# Editing a minibinder against an LprI-like domain

The surface that the binder covered was mostly helical, with a hydrophobic patch of methionine, leucine, isoleucine and valine side chains flanked by polar residues and an exposed loop. It belonged to a lysozyme inhibitor LprI-like N-terminal domain-containing protein from Cognatishimia.

Target sequence: MRILTFLLALLAAPVVADDLDCSNAMTQQAMNQCAHASYELADEELNRAYKLAVAQAREMDEYLQDGEEPAVTLLRDAQRAWIAFRDKACEVDSLVVRGGSMQPLIYAGCLEQQTRARTESLLAFAKGML

Starting binder, 92 residues: MSEEEKERKLRRGMRTLAYYFERTKDNRKMLKFGVIYFAQEAAEILGPEPEEPALEFIQKVFSNDEEYEEFKKYLGEKLAEFLKEEEEEEEQ

Co-folded model of the target and the binder:
Amino acid sequence: MRILTFLLALLAAPVVADDLDCSNAMTQQAMNQCAHASYELADEELNRAYKLAVAQAREMDEYLQDGEEPAVTLLRDAQRAWIAFRDKACEVDSLVVRGGSMQPLIYAGCLEQQTRARTESLLAFAKGML
Amino acid sequence: MSEEEKERKLRRGMRTLAYYFERTKDNRKMLKFGVIYFAQEAAEILGPEPEEPALEFIQKVFSNDEEYEEFKKYLGEKLAEFLKEEEEEEEQ
């Protein structure tokens, strides 16, 4: 009874996607999962870059004058608008294979590319004016 | 499947790969996935015999930096030639 219960629990244990071998992924399901994982890594870098950009904007706002809109507000509003744009633009990009099993692959690749490009812009802002 | 339908599907696959190449050429892993997808789609259209050799070639090339860069250049040139030919056909 205990041994069977233990074995069933082992079989039911969740397997985290870290067992995925992306260097050998060849099924569409595996390739789509690997593309999504790559986007998640890019999104983590974006979030780090955004925190640095917010820190820079807060420093600017220490010298905020009457009638000026806070830099942190402008940055937050720009980031929200950019996220909405990215998601819709990448949805459109994926239409080249609409209804096919490659559609999630194209969508995730687009998200990663756009996210990495935005990260570069946020890091440049975080460094200040050049 | 008629020869006309085979050609239409292969041309669609080539356009998809060309679109994908421009978006992934700086991301080796993602470019590899697109090339694998195209090879598998082509094998469904043309027959399975070349599929295994093509996948073995892809794995070998994408594992070696020098071979990868040579293949990427070759692929980019061939996809550009394909798109040019399609554009000229549409203008007629």

All structures and outcomes here were computed, and none was measured in an experiment. Each candidate was made by editing the template, meaning the best design up to that point, and was compared with it.

## Candidate 1: G34I

The G34I variant showed greatly improved predicted binding and became the template. Gly34, in the binder's second helix, had only grazed the target's Met102, whereas isoleucine rested against both Met102 and Ile106. Glycine has no side chain, so the edit probably filled empty space over the hydrophobic patch.

The binder also settled differently. Its Tyr20 left the target's Met102 for Val96 and Val97 and gained a hydrogen bond to the Asp93 backbone, while its Lys29 and Met30 let go of the target's Ser38 and Ala35, respectively.

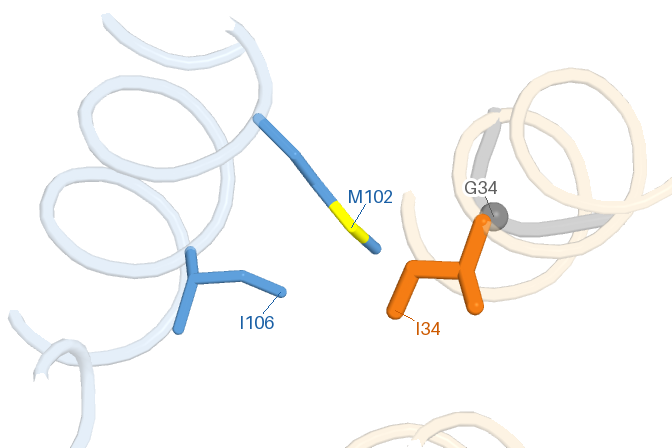
G34I beside the target's Met102 and Ile106, with the old side chain in gray, the new one in orange and target residues in blue. In every panel, a dashed line is a polar contact in that particular model; the discussion ignores those that don't recur across predictions.

## Candidate 2: R12V

R12V left the design an equally good binder in the model, and the template was kept. Neither arginine nor valine at this first-helix position made lasting contact with the target, which probably explains why losing the charge mattered so little.

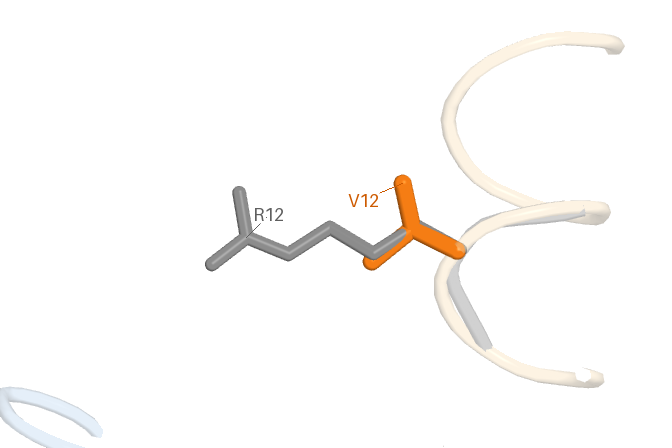
R12V, with the old binder laid onto the new pose and no target residue close enough to draw.

## Candidate 3: K29M/Q40R

Predicted binding went up with K29M/Q40R, and both second-helix edits were carried forward. The binder's Lys29 had formed a salt bridge with the target's Glu112, and methionine instead lay against the target's Cys34. Arg40 preserved the hydrogen bond from Gln40 to the backbone of the target's Met26. The new nonpolar contact may have helped, but the binder also moved, and neither edit was tested alone.

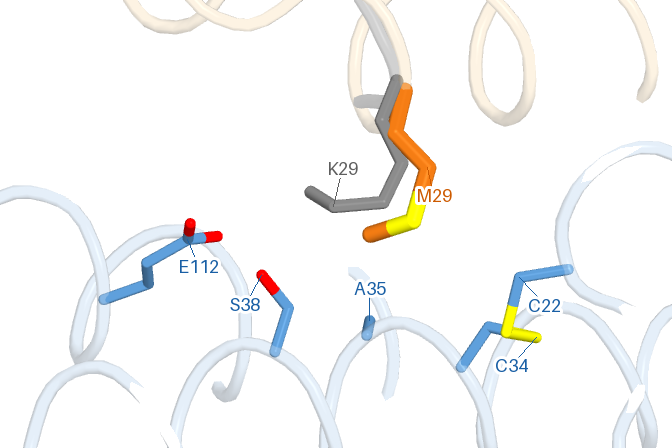
K29M with the target's Cys22, Cys34, Ala35, Ser38 and Glu112.

## Candidate 4: Y20N/R23E/F33W

With Y20N/R23E/F33W, the binder was predicted to hold the target far less firmly, and the edits were dropped. In the first helix, Tyr20 had touched the target's Val96, Val97 and Ile106 and bonded to the Asp93 backbone. The smaller asparagine reached only Ile106. R23E replaced a salt bridge to the target's Asp93 with a neighboring negative charge, which should repel it.

In the second helix, Trp33 kept most contacts of Phe33 but exchanged the target's Ala25 for Ala35. The binder's Met29 and Ile34 also lost contacts. The charge reversal and the missing tyrosine ring were plausible causes, though their effects could not be separated.

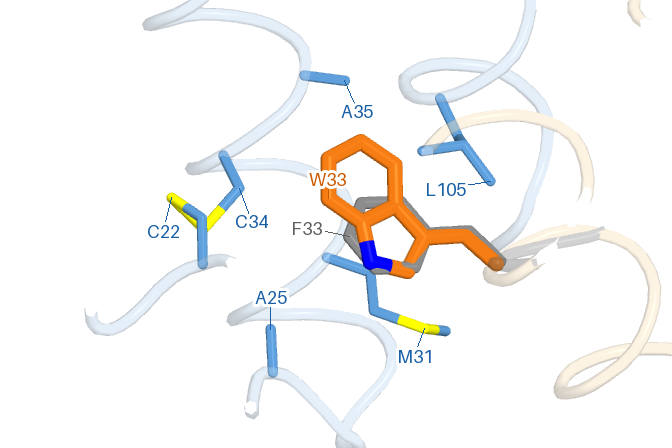
F33W with the target's Ala25, Met31, Cys34, Ala35 and Leu105, the old binder laid onto the new pose.

## Candidate 5: T24F

The T24F variant showed improved computed binding and took over as the template. Thr24, in the binder's first helix, had made no persistent contact, but phenylalanine reached the target's Gly109 and Cys110. A glycine leaves a helix surface open, which probably made room for the ring. Nearby, the binder's Arg23 gained a hydrogen bond from its backbone to the target's Gln113, and its Met29 and Met30 picked up the target's Ala35 and Ile106, respectively.

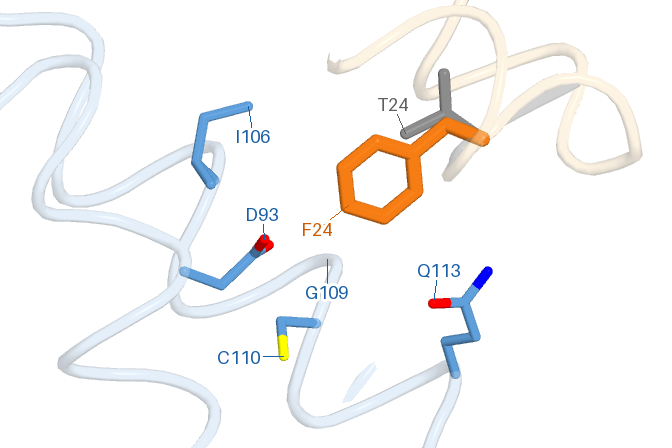
T24F with the target's Asp93, Ile106, Gly109, Cys110 and Gln113.

## Candidate 6: M29Q/Q59N

M29Q/Q59N left predicted affinity about where it was, so the template stood. The binder's Gln29 traded methionine's contacts with the target's Cys34 and Ala35 for a hydrogen bond to Ser38. In the third helix, Asn59 kept the bond that Gln59 made to the target's Asn24, lost the one to the Ser23 backbone and leaned against Met26. These exchanges may have roughly balanced.

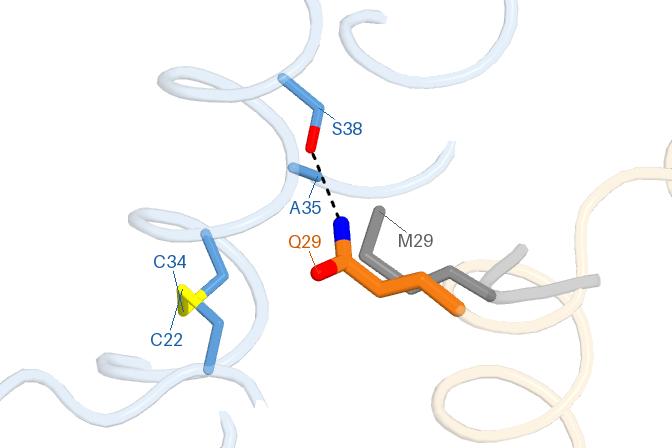
M29Q with the target's Cys22, Cys34, Ala35 and Ser38.

## Candidate 7: R23L/F24N/Q59W

Modelled binding fell sharply with R23L/F24N/Q59W, and the candidate was discarded. The binder's Leu23 could not form a salt bridge and only brushed the target's Asp93 and Gln113. Its Asn24 gave up the ring's contacts with the target's Gly109 and Cys110. Trp59 lay against the target's Met26, but without glutamine's hydrogen bonds to Ser23 and Asn24, and the binder's Ile36 lost touch with Met26. Since phenylalanine at position 24 had helped on its own, its removal probably explained part of the decline.

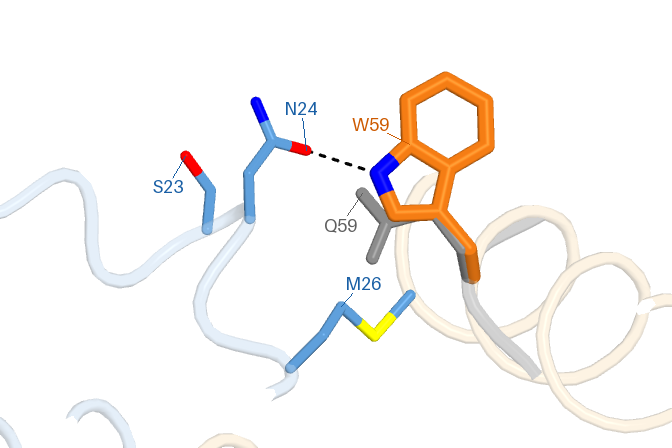
Q59W with the target's Ser23, Asn24 and Met26.

## Candidate 8: T16I/Y37R/R40K

With T16I/Y37R/R40K, the binder held the target more firmly in the model, and this became the template. In the first helix, Thr16 had skimmed the target's Val96 and Val97, while the more hydrophobic isoleucine settled against Val97 and Met102. In the second, Arg37 retained tyrosine's contact with the target's Met102, added packing against Gln28 and hydrogen-bonded to Gln28 and Ser101. Arginine's nonpolar stem and polar tip seemed suited to this mixed surface.

Lys40 maintained the bond to the target's Met26 backbone. The combination gained even though the binder's Tyr19 lost its hydrogen bond to the target's Asp93 and its Phe38 parted from the target's Met102.

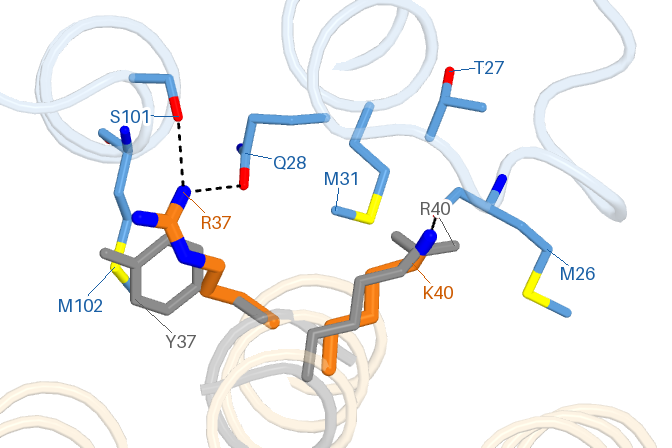
Y37R and R40K with the target's Met26, Thr27, Gln28, Met31, Ser101 and Met102.

## Candidate 9: E81D

The E81D variant showed essentially unchanged predicted binding and was not adopted. The edit shortened an acidic side chain in the binder's fourth helix, where neither version engaged the target.

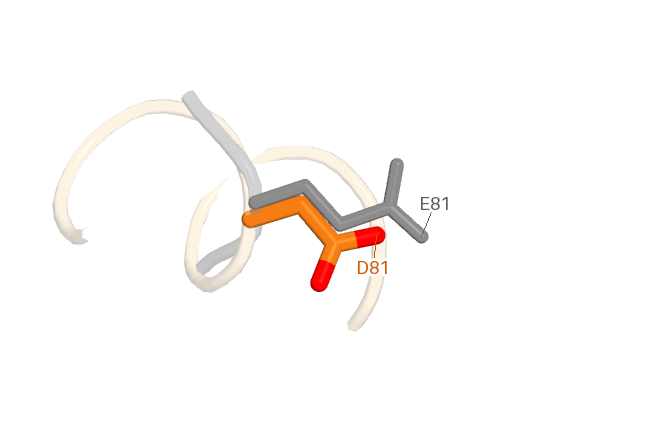
E81D, with no target residue near enough to be drawn.

## Candidate 10: I16W/R37Q/L55F

I16W/R37Q/L55F made for a weaker binder by prediction, so the template remained. The binder's Trp16 touched the target's Val97 and Met102, as isoleucine had, and Phe55 in the third helix met the target's Met26, as leucine had. The larger rings thus found no new partners.

The shorter Gln37 kept the target's Met102 but lost Gln28 and Ser101, a likely contributor to the decline. Elsewhere, the binder's Ile34 separated from the target's Ile106, and its Tyr19 regained the bond to the target's Asp93.

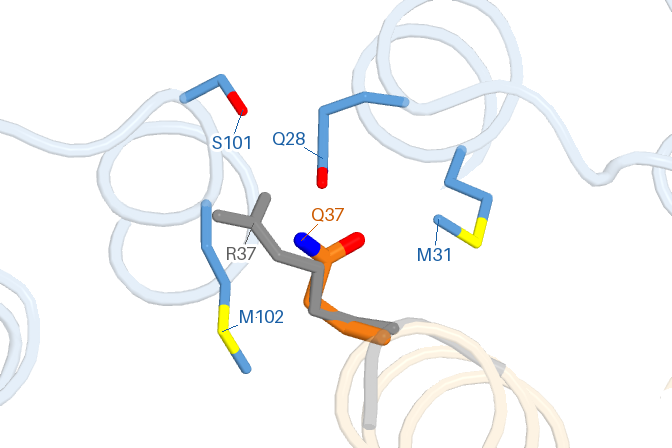
R37Q with the target's Gln28, Met31, Ser101 and Met102.

## Candidate 11: M29H

Computed binding stayed put with M29H, as did the template. Histidine hydrogen-bonded to the target's Glu112 in place of methionine's contacts with Cys34 and Ala35. As the glutamine variant had suggested, the binder's position 29 could apparently use polar or nonpolar partners to similar effect.

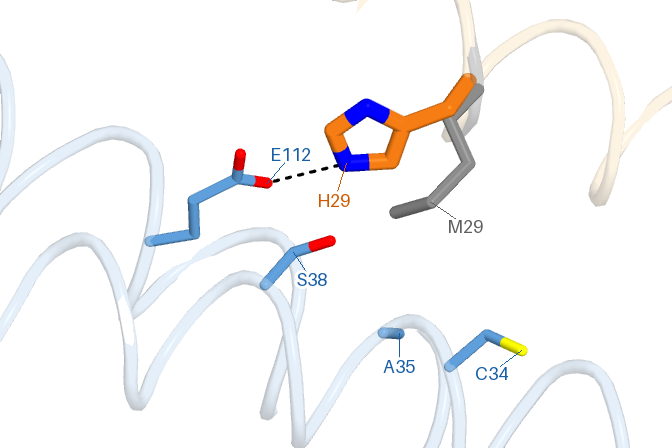
M29H with the target's Cys34, Ala35, Ser38 and Glu112.

## Candidate 12: K40E

With K40E, the binder was expected to hold the target less firmly, and the edit was rejected. Glutamine, arginine and lysine at position 40 had all bonded to the target's Met26 backbone, presumably by donating to its carbonyl oxygen. Charged glutamate cannot do so, and it hardly reached Met26.

The binder's Ile16 also lost the target's Met102, and its Arg37 lost the bond to the target's Ser101. Added contacts from the binder's Tyr19 and Arg37, to the target's Asp93 and Met31 respectively, evidently did not compensate.

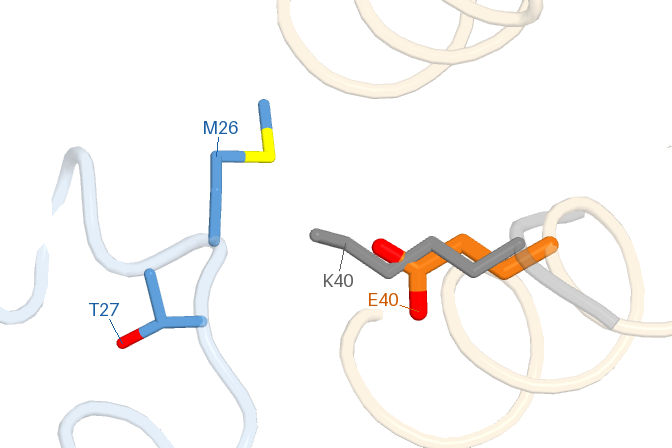
K40E with the target's Met26 and Thr27.

## Candidate 13: I36V

The I36V variant showed about the same modelled binding, leaving the template in place. Like isoleucine, valine at this second-helix position nestled against the target's Met26 and Met31, so the extra carbon appeared dispensable.

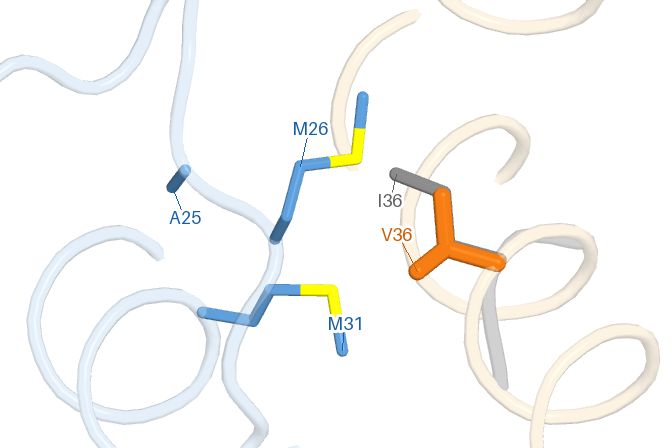
I36V with the target's Ala25, Met26 and Met31.

## Candidate 14: K40I/L55V

K40I/L55V left the design a weaker predicted binder and was set aside. The binder's Ile40 had no side-chain donor and made only glancing contact with the target's Met26, while Val55 still touched Met26 as leucine had. The binder's Gln59 swapped its bonds to the target's Ser23 and Asn24 for one to the Ala25 backbone, and its Arg37 lost the target's Ser101. The result fitted a need for a donor at position 40, although L55V may have contributed.

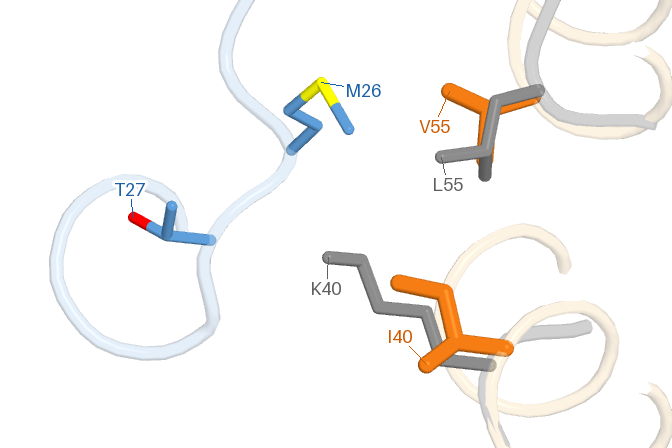
K40I and L55V with the target's Met26 and Thr27.

## Candidate 15: R37Y/A42P

Predicted binding went down with R37Y/A42P, and neither edit was retained. Restoring the binder's Tyr37 preserved contact with the target's Met102 but gave up Gln28 and Ser101. The binder's Ile16 and Ile34 both left Met102, while its Tyr20 moved onto it. Its Ile16 and Tyr19 gained contacts with the target's Val96 and Asp93, respectively. Position 42 did not engage the target before or after, but proline may have disturbed the second helix and added to the loss.

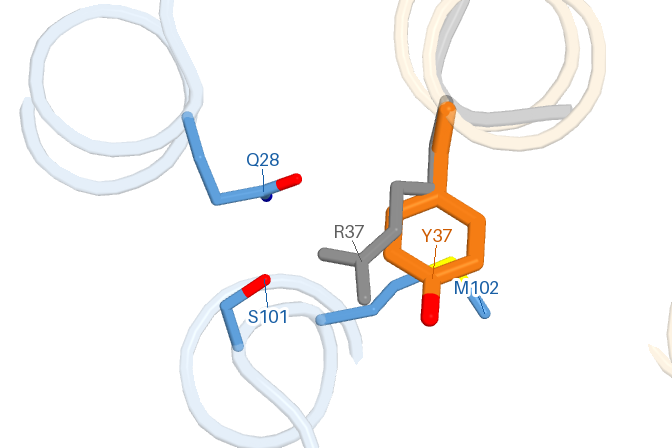
R37Y with the target's Gln28, Ser101 and Met102.

## Candidate 16: M30I

With M30I, the binder held the target about as firmly in the model, and the template was unchanged. Met30, in the second helix, had touched the target's Leu105, Ile106 and Gly109. Isoleucine kept Gly109 and took over the Ala35 contact from the binder's Met29. The contacts did not explain why losing the others cost so little.

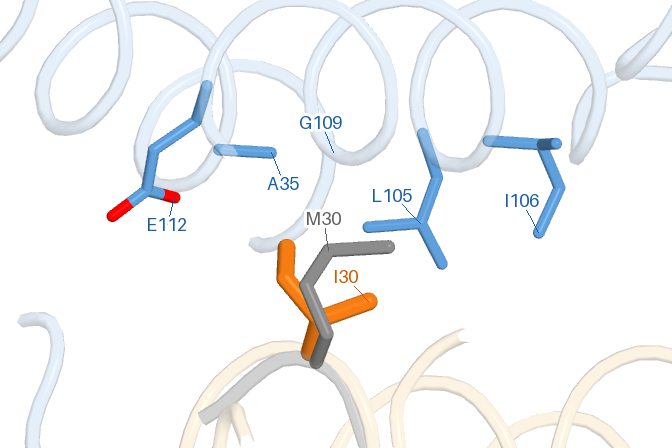
M30I with the target's Ala35, Leu105, Ile106, Gly109 and Glu112.

## Candidate 17: K32L/L55Y

The K32L/L55Y variant showed reduced predicted binding and was not carried forward. Lys32, in the binder's second helix, had hydrogen-bonded to the backbone of the target's Ser23, whereas leucine found no stable partner. Tyr55 stayed against the target's Met26. The binder's Gln59 lost its bonds to the target's Ser23 and Asn24, instead resting on Asn24 and bonding to the Ala25 backbone. A looser hold on this loop was a plausible cause, though either edit could have been responsible.

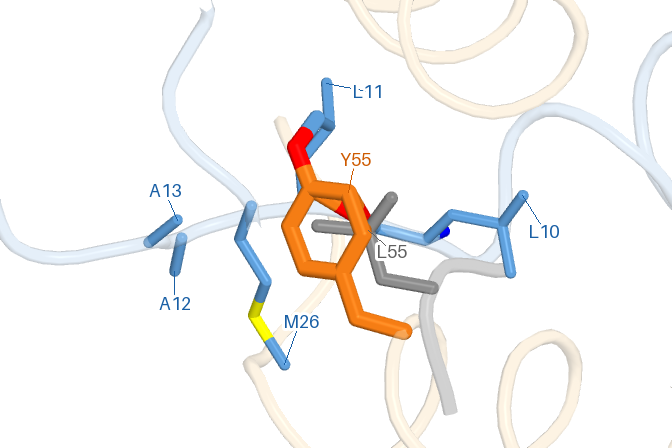
L55Y with the target's Met26 and Leu10 through Ala13, the old binder laid onto the new pose.

## Candidate 18: R37L

R37L left the design a weaker binder in the prediction, so arginine stayed. Leucine still lay against the target's Gln28 and Met102 and added Met31, but it could not hydrogen-bond to Gln28 or Ser101. This single edit suggested that arginine's polar tip was worth more than added hydrophobic contact, consistent with the glutamine and tyrosine variants.

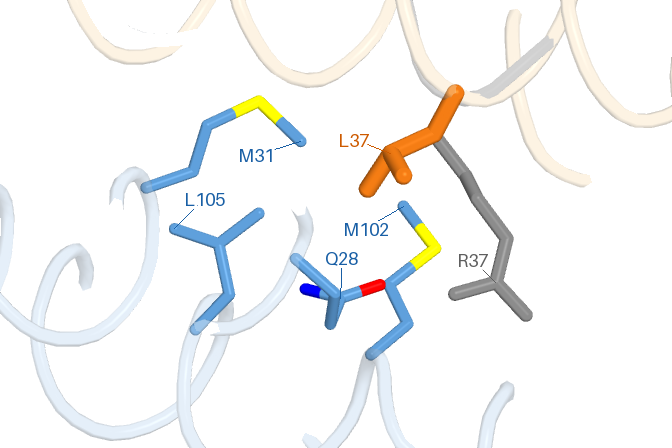
R37L with the target's Gln28, Met31, Met102 and Leu105, the old binder laid onto the new pose.

## The final design

The best design overall was candidate 8, which differed from the start by T16I/T24F/K29M/G34I/Y37R/Q40K. It was predicted to bind far better than the starting binder, with a confidently modelled interface.

Final sequence: MSEEEKERKLRRGMRILAYYFERFKDNRMMLKFIVIRFAKEAAEILGPEPEEPALEFIQKVFSNDEEYEEFKKYLGEKLAEFLKEEEEEEEQ

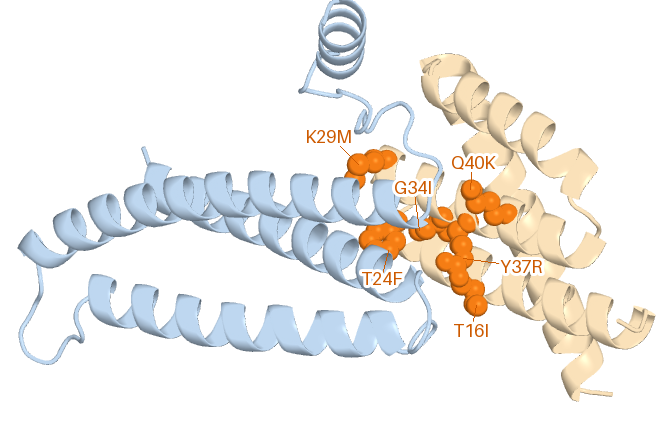
The final complex, with the target in pale blue, the binder in pale orange and side chains that differ from the start as orange spheres.

## What this target wants from a binder

The predictions favored hydrophobic side chains over the target's helical patch. The clearest cases were the binder's Ile34, against the target's Met102 and Ile106, and its Phe24, over the target's Gly109 and Cys110. The binder's Ile16, Tyr20, Met30, Phe33 and Ile36 extended this nonpolar surface, and its Leu55 covered the target's Met26.

Around the patch, the predictions favored long hydrogen-bond donors. Single edits supported the binder's Arg37, facing the target's Gln28 and Ser101, and its Lys40, facing the target's Met26 backbone. Combined edits gave less direct support to the binder's Arg23 opposite the target's Asp93, and to its Lys32 and Gln59 along the loop containing the target's Ser23 and Asn24.

The binder's position 29 tolerated methionine, histidine or, in a paired edit, glutamine. Positions 30 and 36 accepted conservative hydrophobic swaps, and the edits at 12 and 81 made little difference. The changes to avoid, by these predictions, were replacing the donors with acidic or hydrophobic side chains, shrinking the aromatics at 20 and 24 and, more tentatively, putting proline in the second helix.